Interviewer: The target is the ribonuclease P protein component from Rhodocyclales: MPDAVKHGFARRDRLTKTDEFSSVFGFRKAIRGQWLMLHYQPRSPQCRQIREQSGPEAARLGLVVGKKLLKRAVDRNRLKRVVRENFRLRRLQLPAYDLVVRLAVKGVPLHDAELATEINALFDRLAVRHRRQLEIAAQTVEQQVAATSRDLP

The starting minibinder is: DDDDFFIEFDGEKEYKIVLKLLKEYPGLSQDNLKEYAKYWLEKYGEGEFSPKELVAYQVAYIDVKEDLEEAQ

Where do they meet?

Designer: All structures and binding effects here are computed, not measured. The binder's first strand pairs with the target's backbone from Leu63 to Lys67, and binder Phe5, just before that strand, sits in a pocket. The binder's third helix covers target Ser22 and Phe25, while acidic binder residues meet target arginines.

Interviewer: The start is our baseline. Quick check on binder mutations p.Phe5Trp + p.Asp10Glu + p.Gln30Met: gain, loss, or wash?

Designer: A predicted gain, and all are carried forward. Binder Trp5 keeps the pocket contacts, including target Phe9, Arg14, Leu61 and Leu63. Binder Glu10 trades a backbone hydrogen bond to target Lys68 for a salt bridge to Lys67, and binder Met30 settles against target Phe25. No mutation can be credited alone.

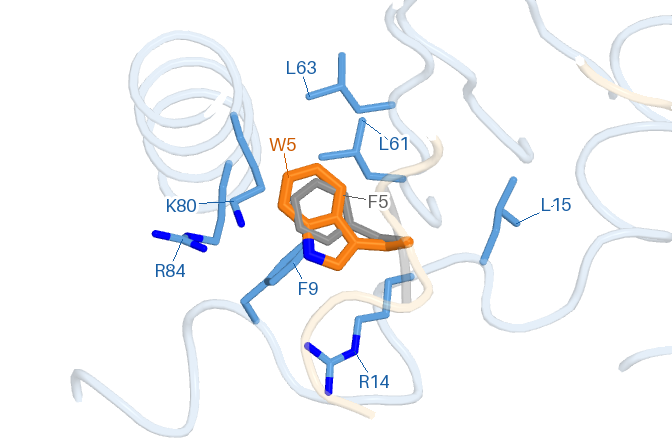
Binder p.Phe5Trp (old side chain gray, new orange) among target residues (blue) including Phe9, Arg14 and Leu63. Only one of the repeated predictions is pictured each time, with dashes for its possible hydrogen bonds; the text follows the consensus of the predictions, so the two can differ.

Interviewer: Rate p.Trp5Val as positive, negative, or null for affinity.

Designer: Strongly negative, by prediction. Valine keeps the backbone bond to target Leu63 and still touches Phe9 and Arg14, but loses the rest of the pocket. It is probably too small.

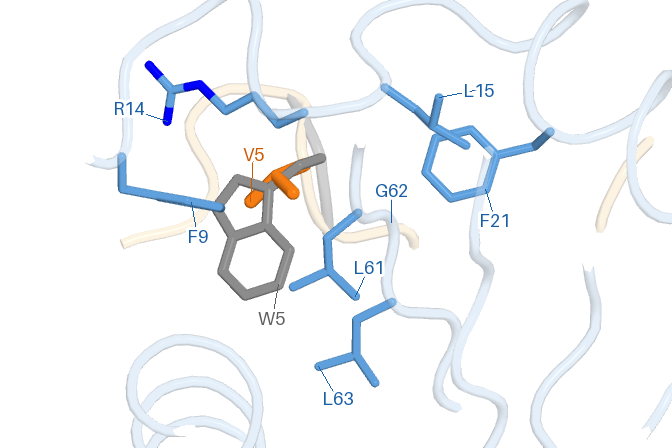
Binder p.Trp5Val with target Phe9, Arg14, Leu61 and Leu63.

Interviewer: Should p.Val59Ile bind worse than the baseline?

Designer: Yes, it is predicted to. Both side chains reach from the third helix to target Phe25 and Arg102, so the contacts don't explain the loss. Space may be tight.

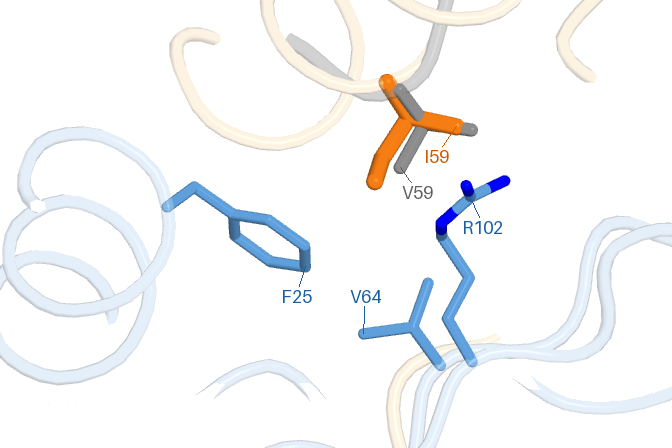
Binder p.Val59Ile with target Phe25, Val64 and Arg102.

Interviewer: Label p.Pro51Gly as gain, loss, or neutral.

Designer: A computed gain, so it joins the baseline. Proline rests against target Thr18, which glycine only grazes. With no contact added, the benefit may come from relieving crowding or strain in the third helix.

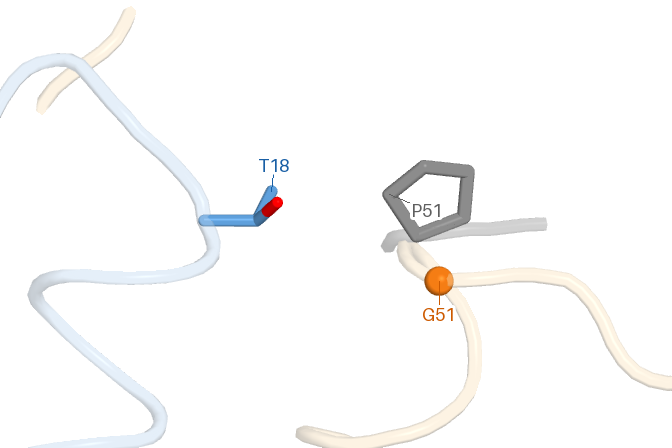
Binder p.Pro51Gly beside target Thr18.

Interviewer: Does p.Val59Arg still hold onto the target as well?

Designer: No, its predicted hold is far weaker. The variant cannot be placed reliably, so its contacts are unknown. A long, positive side chain probably suits valine's spot beside target Phe25 and Arg102 in neither size nor charge.

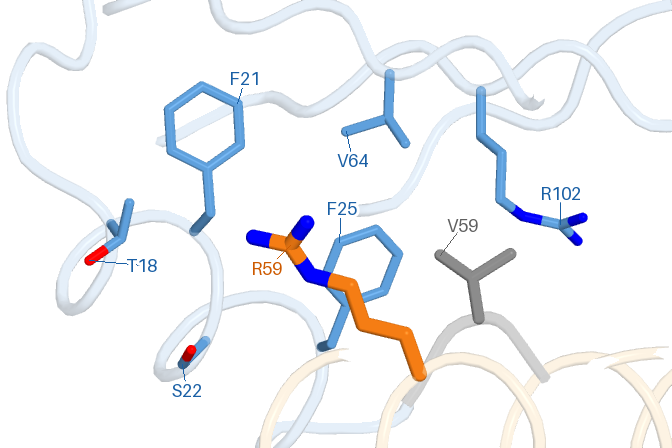
Binder p.Val59Arg, laid onto the earlier design's pose, near target Phe25 and Arg102.

Interviewer: How does p.Glu10Val + p.Met30Lys + p.Glu66Asn fare?

Designer: Far worse, as modelled. Binder position 10 loses its salt bridge to target Lys67, and binder position 66 loses those to target Arg32 and Arg102. The new lysine lies against target Arg28, as methionine does. Each change plausibly worsens the charge match, but this trial cannot separate them.

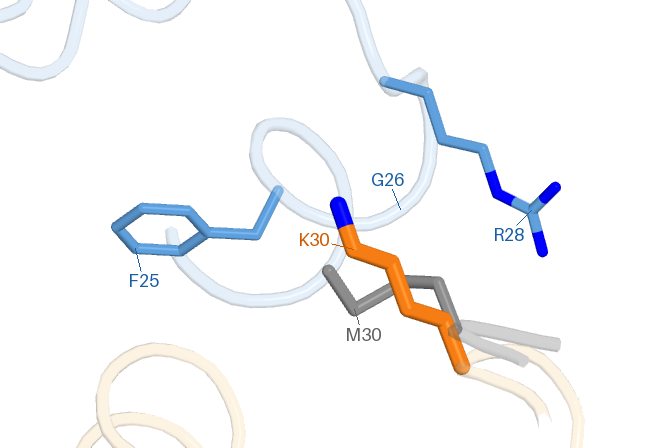
Binder p.Met30Lys with target Phe25, Gly26 and Arg28.

Interviewer: Is p.Asp2Glu a gain, a loss, or a wash?

Designer: A predicted wash, so aspartate stays. Its salt bridge to target Arg14 fades to a glancing contact with glutamate, suggesting that this pairing at the binder's tip contributes little.

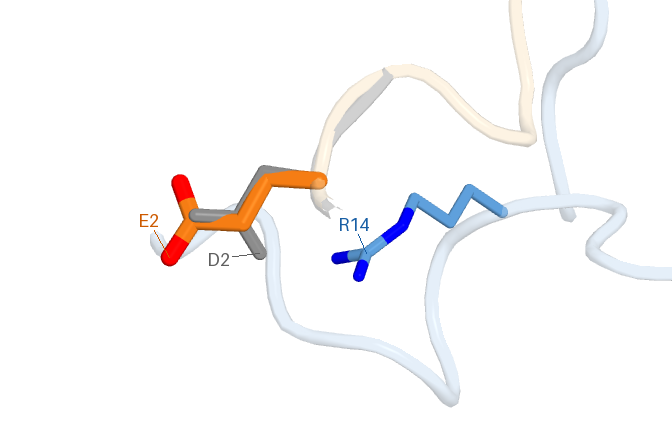
Binder p.Asp2Glu beside target Arg14.

Interviewer: How would you rate p.Glu10Asp + p.Gln58Asn + p.Ile62Gly for affinity?

Designer: Strongly negative, the prediction says. Binder Asp10 lacks the salt bridge to target Lys67. In the third helix, asparagine loses glutamine's hydrogen bonds to target Ser22, and glycine gives up isoleucine's contact with target Phe25. All are shorter and probably lack the reach, though their shares of the loss are unknown.

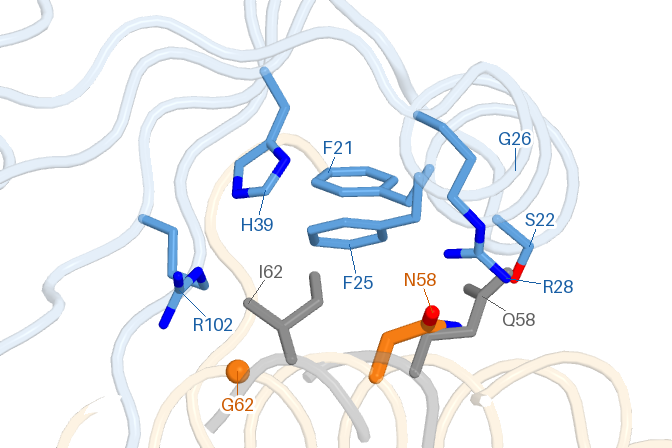
Binder p.Gln58Asn + p.Ile62Gly with target Ser22, Phe25 and Arg102.

Interviewer: Which label fits p.Ala37Val: gain, loss, or neutral?

Designer: A predicted gain, and it enters the baseline. Neither residue at this second-helix position touches the target consistently, so contacts offer no explanation. Valine might improve the binder's own packing.

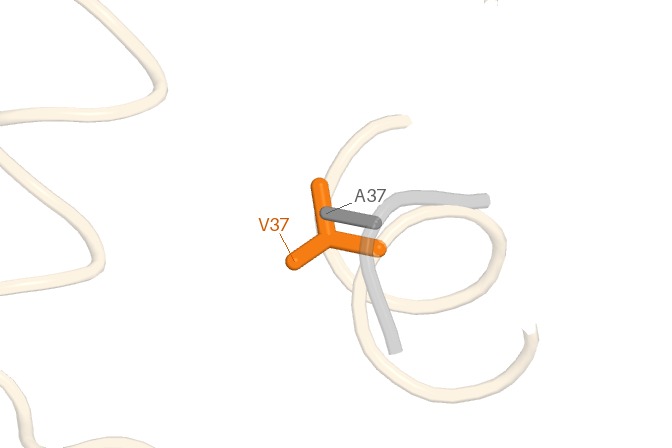
Binder p.Ala37Val, with no target residue close enough to draw.

Interviewer: On this baseline, does p.Asp2Glu hold on as well?

Designer: Yes, about as well by computation, and it is not adopted. Either acid now only brushes target Arg14.

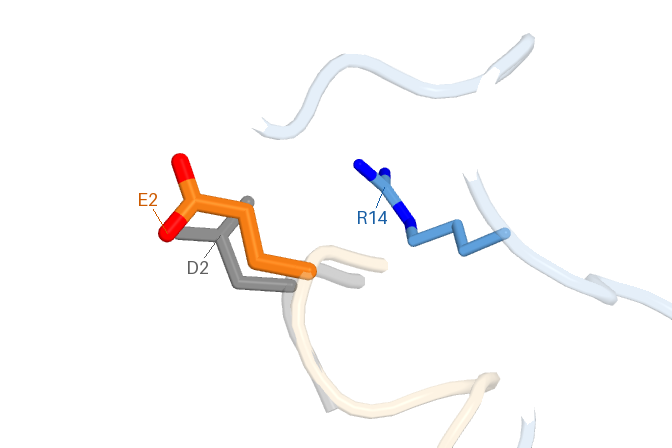
Binder p.Asp2Glu near target Arg14.

Interviewer: How does p.Asp3Leu fare?

Designer: Far worse in the prediction. This loop aspartate forms a salt bridge with target Lys80, whereas leucine finds no lasting partner. The charge appears to matter here.

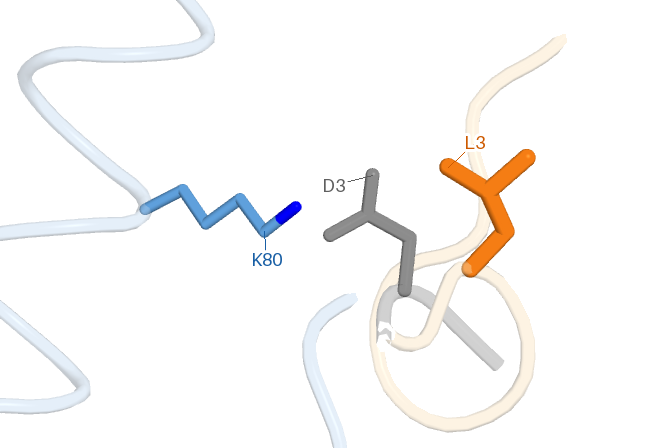
Binder p.Asp3Leu beside target Lys80.

Interviewer: Quick check on p.Gly51Gln: gain, loss, or wash?

Designer: A modelled loss. Glutamine skims target Thr18 and Ser22 as glycine does, and Asp19 too, without engaging them firmly. Since glycine also beats proline, a minimal residue may fit best.

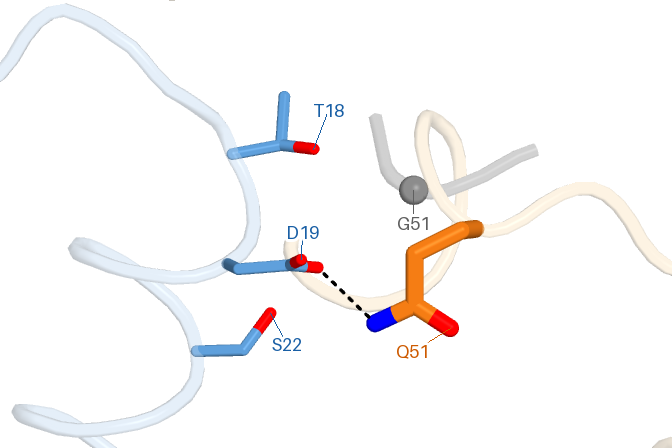
Binder p.Gly51Gln with target Thr18, Asp19 and Ser22.

Interviewer: Is p.Gln58Met positive, negative, or null?

Designer: It is expected to be strongly negative. No dependable arrangement of the complex emerges. Glutamine hydrogen-bonds to both the side chain and backbone of target Ser22, and methionine's lack of an amide is a likely cause of the loss.

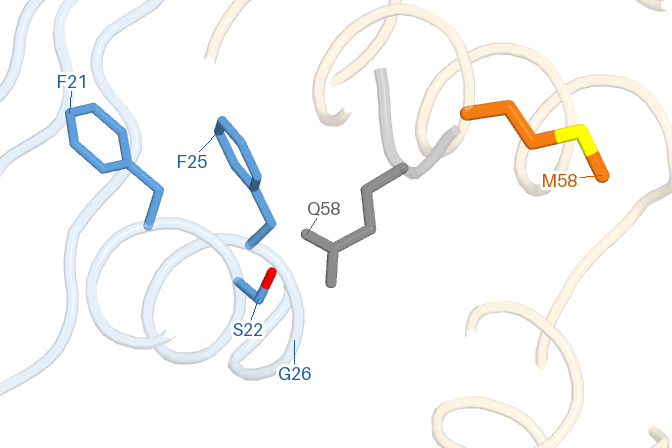
Binder p.Gln58Met with target Phe21, Ser22 and Phe25.

Interviewer: Should p.Glu8Thr bind worse than the baseline?

Designer: No, predicted binding is about the same, and glutamate stays. This strand position trades a salt bridge with target Arg76 for a hydrogen bond to the backbone of target Val65, while binder Phe9 loses its own bond there. The changes may offset each other.

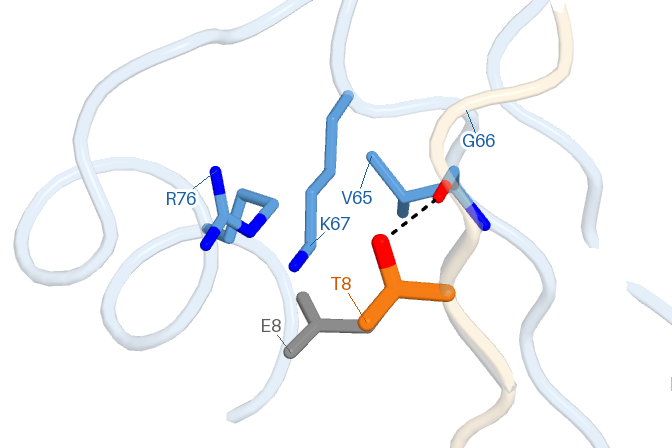
Binder p.Glu8Thr with target Val65, Lys67 and Arg76.

Interviewer: How would you label p.Lys13Arg + p.Trp40Tyr + p.Leu54Phe?

Designer: Neutral, as computed, so the baseline stands. Binder positions 13 and 40 remain off the interface. Binder Phe54 makes fuller contact with target Ser22 than leucine does, but the set shows no net benefit.

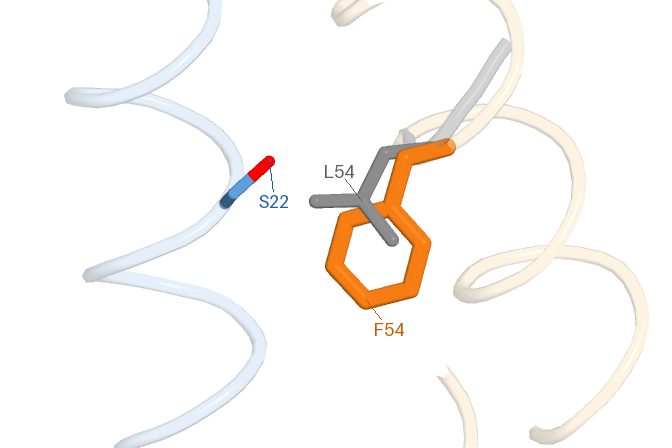
Binder p.Leu54Phe beside target Ser22.

Interviewer: Does p.Glu8Ile + p.Phe9Tyr + p.Asp63Ser hold on as well as before?

Designer: No, far less well in the model. Salt bridges to target Arg76 and Arg102 vanish from binder positions 8 and 63, although binder Glu66 picks up the latter. Binder Tyr9 keeps the backbone pairing but loses contact with target Val64. Since threonine is tolerated at binder position 8, the other mutations are likelier causes, but none is isolated.

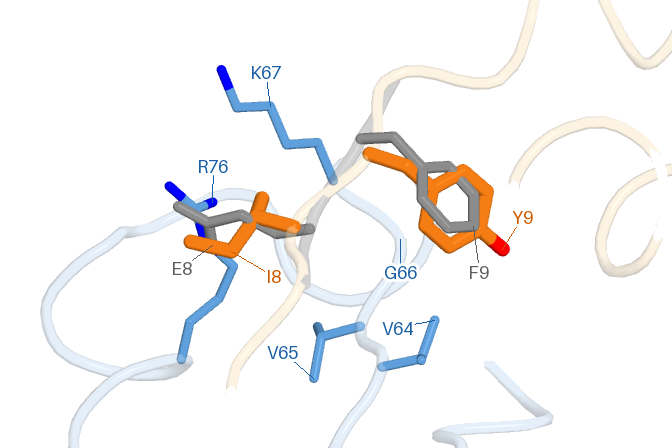
Binder p.Glu8Ile + p.Phe9Tyr with target Val64, Gly66, Lys67 and Arg76.

Interviewer: How does p.Trp5Gln compare with the baseline?

Designer: It is predicted to fare far worse. The backbone bond to target Leu63 survives, but the side chain rests only on target Arg14. Like valine, glutamine probably cannot fill the pocket as an aromatic ring does.

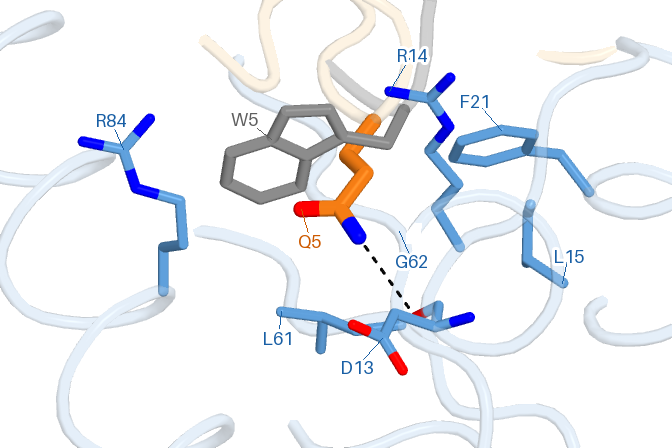
Binder p.Trp5Gln with target Arg14, Leu61 and Arg84.

Interviewer: Which design comes out best?

Designer: The one carrying p.Phe5Trp + p.Asp10Glu + p.Gln30Met + p.Ala37Val + p.Pro51Gly. It is predicted to bind far better than the start, with a confidently modelled interface: DDDDWFIEFEGEKEYKIVLKLLKEYPGLSMDNLKEYVKYWLEKYGEGEFSGKELVAYQVAYIDVKEDLEEAQ

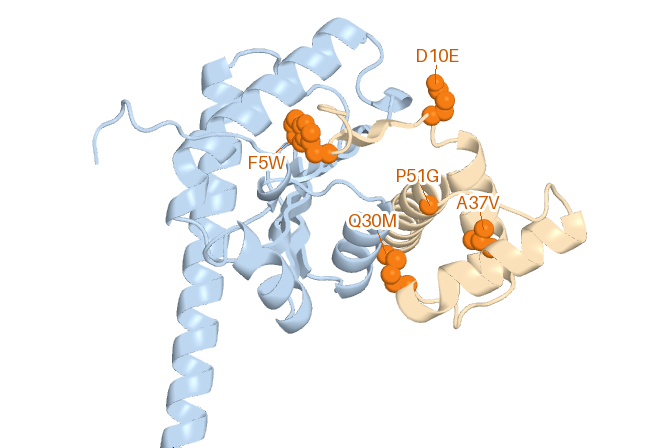
The final complex, target pale blue and binder pale orange, with side chains that differ from the start as orange spheres.

Interviewer: What does this target want from a binder?

Designer: The predictions favor a large aromatic at binder position 5, followed by a strand whose hydrophobic Phe6, Ile7 and Phe9 lie along the target's strand. In the third helix, they favor binder Gln58 for hydrogen bonding to target Ser22, a compact valine at 59 against target Phe25, and glycine at 51. Binder Val37 seems to help indirectly.

They also favor acids facing the target's basic residues, most clearly binder Asp3 opposite target Lys80. Support for binder Glu10, Asp63 and Glu66, and for hydrophobic Met30 and Ile62, comes only from combined mutations. In the binder, the predictions argue against small or polar residues at 5, anything larger than valine at 59, and removing the amide at 58 or the charge at 3.